# Tuning a nanobody against a Bacillaceae N-acetyltransferase

The starting design was a nanobody modelled against an N-acetyltransferase from Bacillaceae, with all three CDR loops touching the target. Structures and outcomes alike were computed rather than measured, each effect coming from a comparison of predicted interfaces.

Target sequence: MLKSDRLLLRSWSLEDADDLFDYASKEEVGPNAGWMPHKTVEESKKIIQMFLMKKEVYAIYLLGENKVIGSIGLHRHKSDYSKNSFKKELEIGFALHPSYWGQGITPEAVQLILEHAFLNLEADIIWCGHFDFNERSKRVQEKCGFSYKLTKQEKLEVFGGMDVTSLYYAITKEEYINNNGTELV

Starting nanobody: EVQLVESGGGLVQPGGSLRLSCAASGFTFGFYFMYWVRQAPGKGLEWIGVILFNDLTYYNPSLKSLVTISRDNSKNTLYLQMNSLRAEDTATYYCARQTEPDYFGSISRAKIWGQGTTVTVSS

The two are predicted to dock like this:
């Protein structure tokens, strides 16, 4: 369980389905990361069941409002970039309710996950990608110390095979430690 | 151990129909997007379609009139129905699952592939 003054990153519960649906039904959220808006709360419940089957997938819980306002998580990364030079590579993903954008919440949640990934999960490098048109995600990644590594040309099958340009950014454990000035006391 | 095993390929005459199967194991089948993709001899991969965990389907527009994707969660089996087959539909057909189907904002598109099954459309 990961916590800041205003955020708790906790396990999902089926009781969170209405809060998930509230942001996941918005056109501004899923399509910018390549997934379709949820159409029903039942779809959101099935997604929570899938989250519960995975490790390191968290609800972003806003303590002051007692509400889940987004998601953040880690999964294994598969890349030819490193040529197996890193023992443990993970990839981060996140989404936030549009009403809470512009308040520094996403970068705050990402920093909690980065600390956990590097210190508790012993990751060597954390990847994060965004489509070239997704300026909000790019700014979050840059604010959190990620830097550009490679570009992929991909298709979004659920959008009829639409061509997209994916930019993959990363931050190494060494870069994380250097960027945070060894504030580990 | 995720495993995907395609079957049902073979020789079929032009204008014929064929149903391919993909037997899945090692994961909770109904929670993942599943794909059909093909590769004609000497050509690149051509995406056919995807079926979502809620059974909605999306197709390559160039193929949508010829194909239907379905699945049976009780049998952990994905299907591709192909109709009005033409010589140009001769290919190896693969089913696939995303490695990390992720609704929390990751853009990863890596897939786990089956071995493929070959369809030959010839008179």

Numbering is sequential along each chain and follows no antibody scheme. In CDR3, Tyr103, Phe104 and Ile107 lay against largely hydrophobic target surfaces, while Glu100 and Lys111 formed salt bridges with target Lys54 and Glu157. The binder's Phe31 and Phe53 rested on the target helix carrying Lys46, and its Tyr35, Trp47, Leu52 and Tyr58 met the target loop around Glu157 and Val158.

## CDR3 and the CDR1 tyrosine

Trial 1 made the binder mutation I107L, and computed binding went down. Ile107 had fitted among target residues including Phe131 and Tyr168, whereas the leucine variant could not be placed reliably. The two side chains are isomers, so this site probably reads shape as well as hydrophobicity.

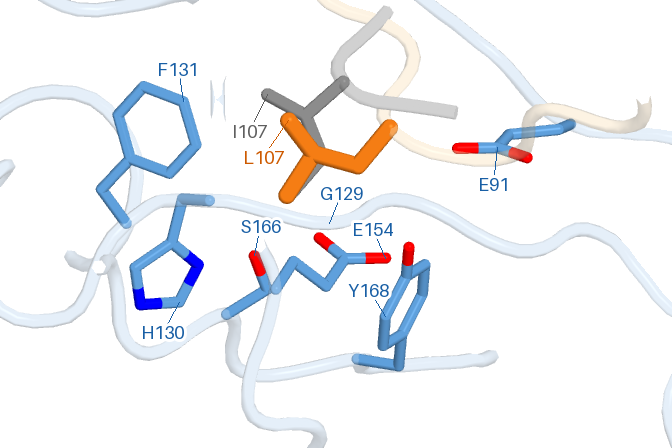
I107L near target Phe131 and Tyr168, with the old side chain gray, the new one orange and target residues blue. Only one of the repeated predictions is pictured each time, with dashes for its possible hydrogen bonds; the text follows the consensus of the predictions, so the two can differ.

Trial 2 combined Y35S with E100Y and gave a poorer predicted binder. It removed a ring that lay against target Glu157 and the charge that paired with target Lys54. The resulting pose was uncertain, and either loss could have been responsible.

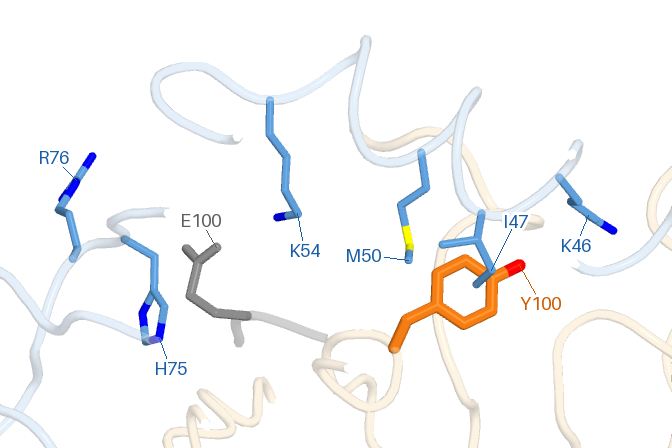
E100Y laid onto the earlier design's pose, near target Lys54 and His75.

## CDR2 and its surroundings

With Y58Q and D102N in trial 3, the modelled interaction got stronger. Gln58 kept the tyrosine's contact with target Val158, and Asn102 grazed target Ala33, Gly34 and Trp35. Removing a charge beside that uncharged patch may have helped, though neither mutation was tested alone. The pair was carried forward in the running best.

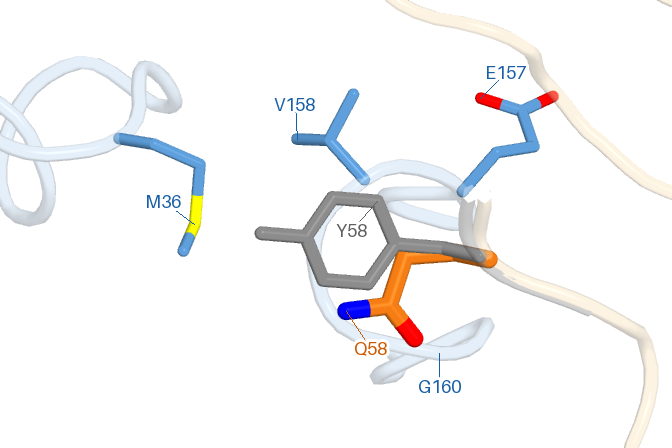
Y58Q beside target Met36 and Val158.

Trial 4, L52V, left computed binding about level. The shorter valine scarcely reached target Val158, against which leucine had rested, suggesting that this contact contributed little. The running best kept Leu52.

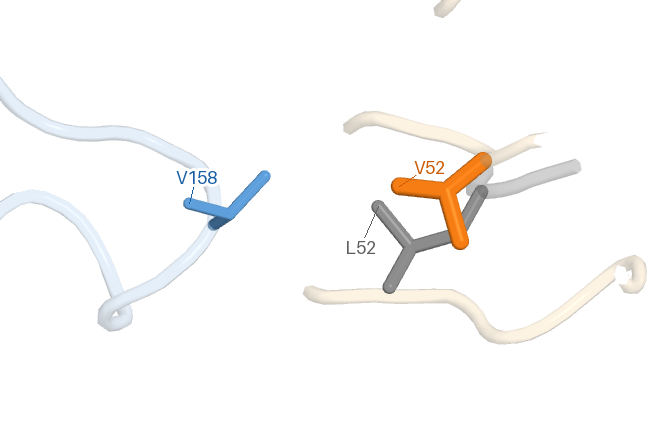
L52V beside target Val158.

F53Y, in trial 5, made no clear difference to the modelled interaction. The ring still lay on target Glu43, Lys46 and Ile47. A hydrogen bond to Glu43 appeared, but the backbone bond to Lys46 and the bond from binder Ser106 to target His75 disappeared, perhaps offsetting it. Phe53 stayed.

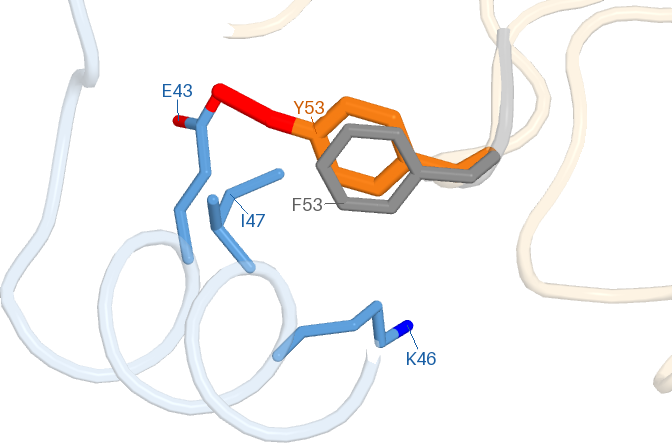
F53Y with target Glu43, Lys46 and Ile47.

Trial 6 introduced F53D and N54H, and computed binding fell sharply. No dependable pose emerged. Aspartate would give up the aromatic packing on the helix and put a negative charge near target Glu43, a plausible penalty. Binder Asn54 had only brushed that glutamate, but its replacement may also have mattered.

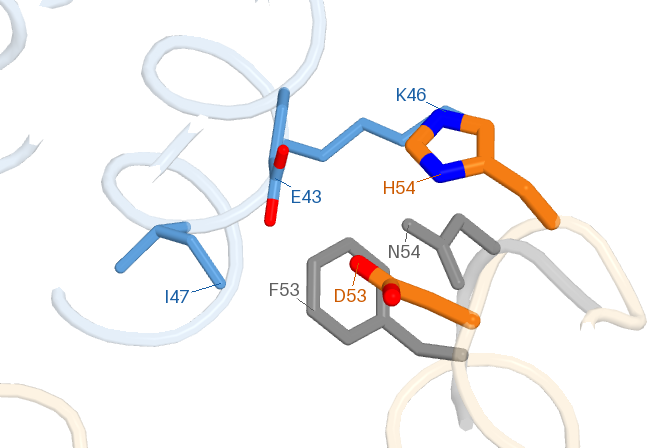
F53D and N54H with target Glu43, Lys46 and Ile47.

## The target loop around Glu157

The variant in trial 7, with L52Y and R109M, was expected to be a weaker binder. Leu52 had touched target Val158, and Arg109 had lain along target Glu154 and Leu156. Crowding by tyrosine or loss of a positive charge near an acidic stretch could explain this, but the new placement was too uncertain to tell.

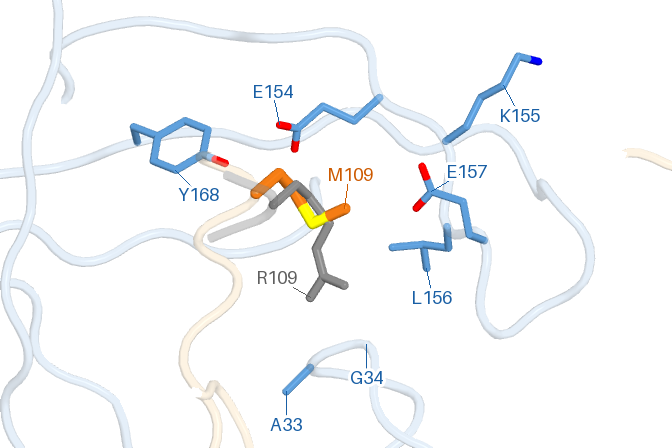
R109M near target Glu154 and Leu156.

Trial 8 tested Y35H alone, and the modelled interaction weakened. Tyr35 had pressed against target Glu157, while the histidine variant had no trustworthy pose. A smaller, more polar ring apparently could not stand in for tyrosine.

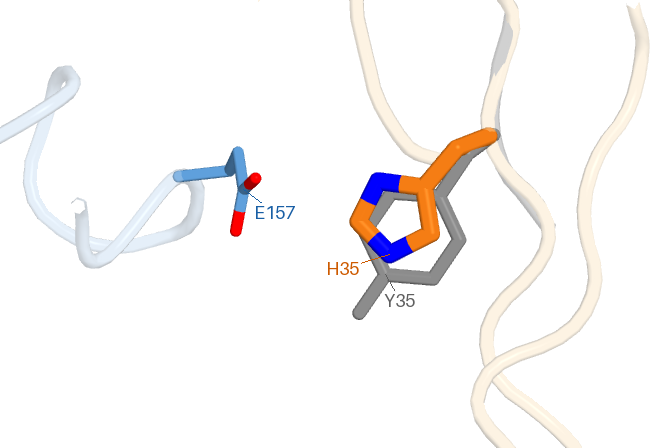
Y35H beside target Glu157.

## Polar CDR3 positions and the target helix

N102D and S106K together lowered computed binding in trial 9. The first restored a charge near target Trp35, and the second replaced a serine hydrogen-bonded to target His75 and Glu91. Lysine might pair with a glutamate but also needs room, and without a reliable pose the cause remained open.

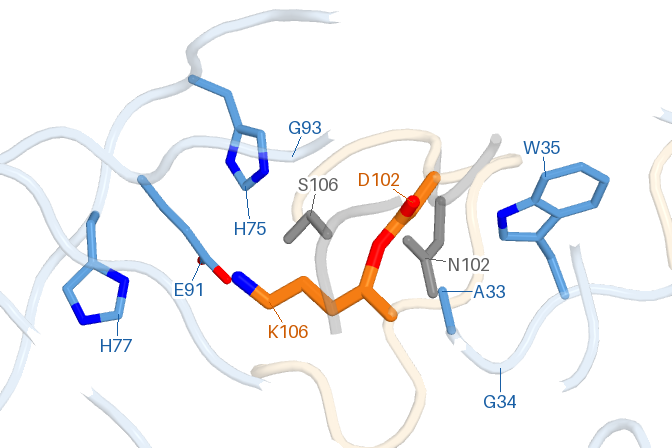
S106K and N102D laid onto the earlier design's pose, near target Trp35, His75 and Glu91.

Trial 10, A110D, produced a better predicted binder. Alanine had made no lasting contact, whereas aspartate just reached target His77 and Lys78, where its negative charge may have been welcome. Binder Ile107 also gained backbone hydrogen bonds to target Glu91 and Tyr168, although binder Ser106 lost its bond to Glu91. A110D joined the running best.

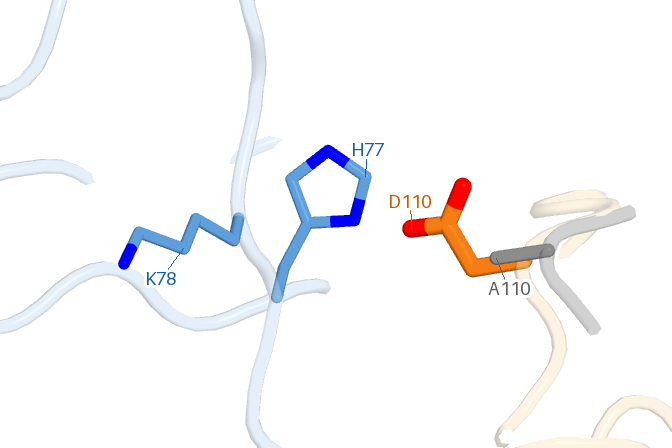
A110D near target His77 and Lys78.

Trial 11 paired T28F with F33D, and computed binding went up greatly. Phe28 offered target Met53 a broader hydrophobic face than threonine had, while Asp33 gave up the old ring's contact with target Val158. Hydrogen bonds shifted elsewhere, with some lost and new ones linking binder Asn54 to target Glu43 and the binder's Phe104 backbone to target Ser71. Aromatic rings pack well against methionine, but the credit could not be divided. Both mutations were carried forward.

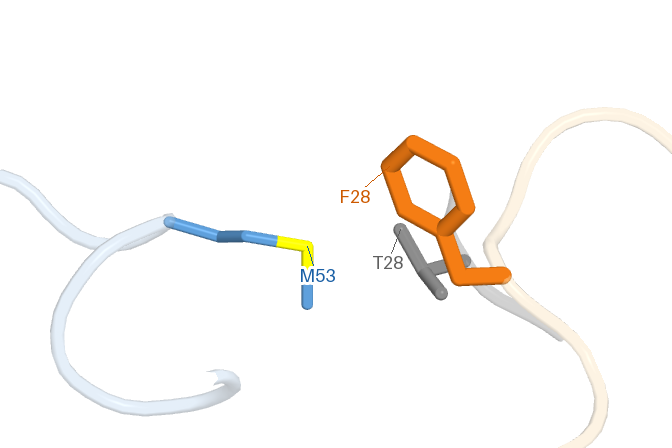
T28F beside target Met53.

In trial 12, F53T with E100Y made the modelled interaction weaker. Thr53 kept the backbone bond to target Lys46 but lost the packing along the helix. Tyr100 exchanged the salt bridge with target Lys54 for a hydrogen bond to the backbone of target Arg76, which apparently did not cover the combined losses.

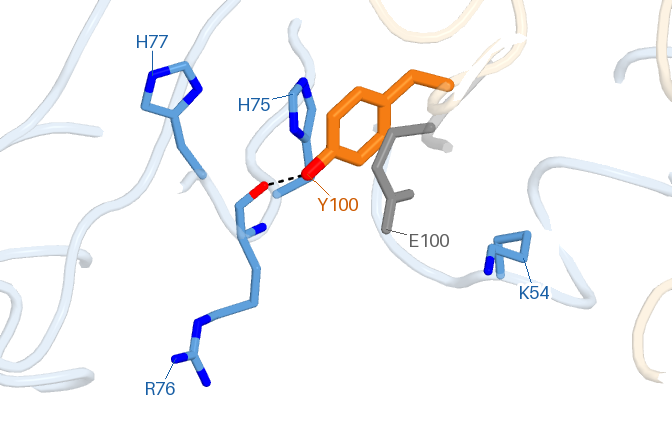
E100Y with target Lys54, His75 and Arg76.

## The CDR3 tip and its supporting contacts

Trial 13, Q58Y plus I107T, yielded a much poorer predicted binder. Tyr58 added a contact with target Met36. Thr107 hydrogen-bonded to target Tyr168 but no longer packed against it or target Ala33. Taken with I107L, this suggested a site suited to isoleucine's bulk and shape, although Q58Y may have shared the blame.

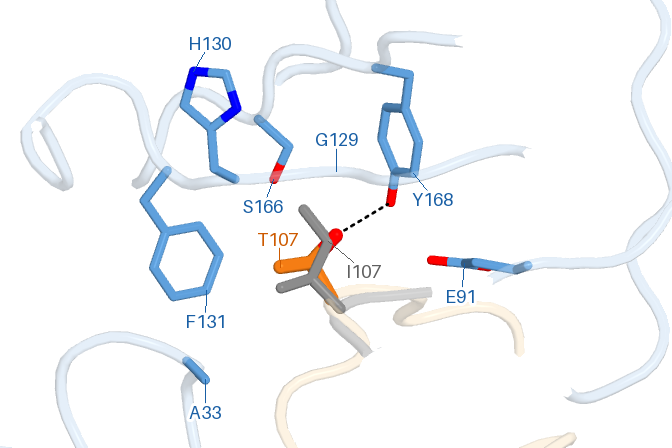
I107T among target Ala33, Phe131 and Tyr168.

Computed binding dropped steeply with Y35S and N102S in trial 14. Ser35 replaced ring packing against target Glu157 with a hydrogen bond, and Ser102 made a backbone bond to target Trp35, which asparagine had only skimmed. As with Y35H, losing the large ring seemed costly, though this pair did not isolate it.

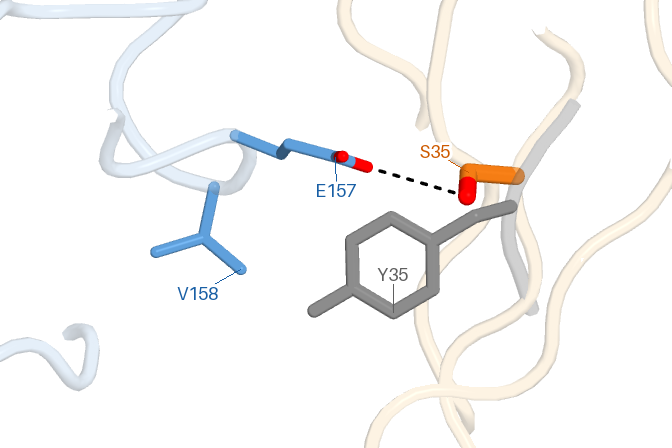
Y35S near target Glu157 and Val158.

Trial 15 brought in N102Y and S106R, and the result was expected to be a weaker binder. Tyr102 made only glancing contacts. Arg106 formed a salt bridge with target Glu91 but lacked serine's hydrogen bond to target His75, and binder Glu100 now sat near the like-charged target Glu56. The bulkier residues may have displaced the loop.

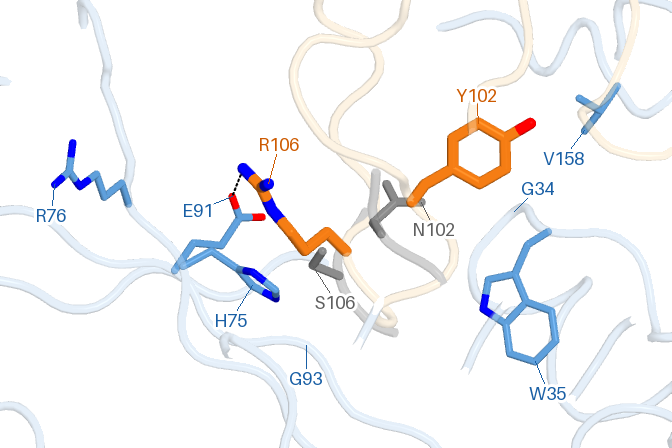
S106R and N102Y with target Trp35, His75 and Glu91.

After T99E and S108H in trial 16, computed binding was essentially unchanged. Binder position 99 had no steady partner before or after. His108 lay against target His75 and Glu91 and hydrogen-bonded to the latter, but backbone bonds to Glu91 from binder positions 107 and 108 were lost, perhaps an even trade. Neither mutation was kept.

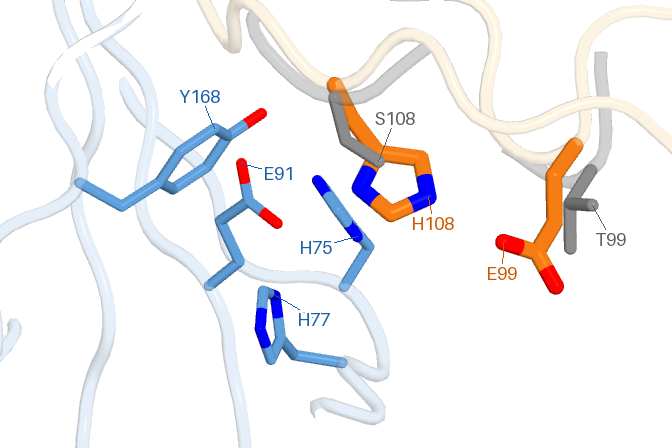
S108H and T99E with target His75 and Glu91.

Trial 17 made G105V, and the modelled interaction got weaker. Glycine had touched the target only lightly. Valine contacted target His75 and Gly93, but neighbouring binder Phe104 lost its packing against target Gly73 and Gly93 and its bond to target Ser71. The added side chain probably pushed that ring out of place.

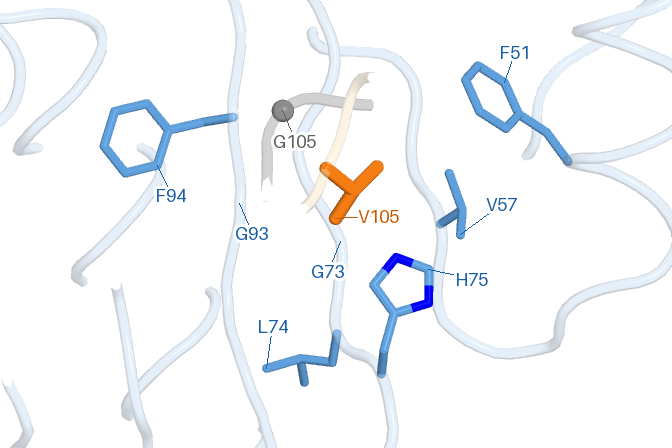
G105V near target Gly73, His75 and Gly93.

Trial 18 combined Q58Y and E100Y, and computed binding went down. Tyr58 reached target Met36 as well as Val158, while Tyr100 again bonded to the backbone of target Arg76 in place of the salt bridge to target Lys54. Every variant with E100Y fared worse, suggesting that the charge mattered, but each carried a second mutation.

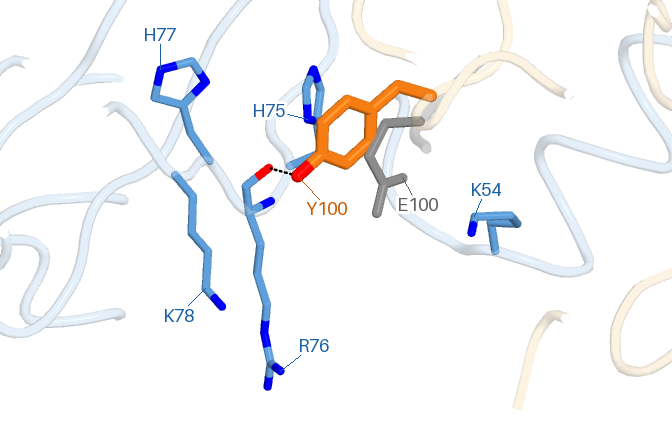
E100Y near target Lys54, His75 and Arg76.

## The whole interface

The overall best design came from trial 11 and carried T28F, F33D, Y58Q, D102N and A110D. It was expected to be a far stronger binder than the start, and its interface was modelled with confidence.

Final nanobody: EVQLVESGGGLVQPGGSLRLSCAASGFFFGFYDMYWVRQAPGKGLEWIGVILFNDLTQYNPSLKSLVTISRDNSKNTLYLQMNSLRAEDTATYYCARQTEPNYFGSISRDKIWGQGTTVTVSS

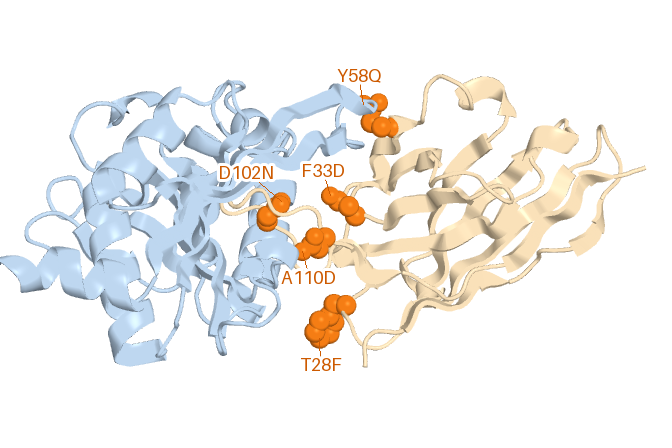
The final complex, with the target pale blue, the binder pale orange and side chains that differ from the start as orange spheres.

The predictions favored a closely fitted hydrophobic CDR3, with Tyr103 and Phe104 around target Phe51, a glycine at binder position 105, and isoleucine at 107 against target Phe131 and Tyr168. Around that core, the best design kept a small Ser106 and matched charges, placing binder Glu100 by target Lys54, Asp110 near target Lys78 and Lys111 by target Glu157.

On the flanks, they favored tyrosine at binder position 35 against target Glu157 and an aromatic ring at 53 on the helix. Binder Phe28 with Asp33, and Gln58 with Asn102, were supported only as pairs. The predictions argued against shrinking the side chains at binder positions 35, 53 and 107, crowding the CDR3 tip, or giving up packing or a salt bridge for an extra hydrogen bond.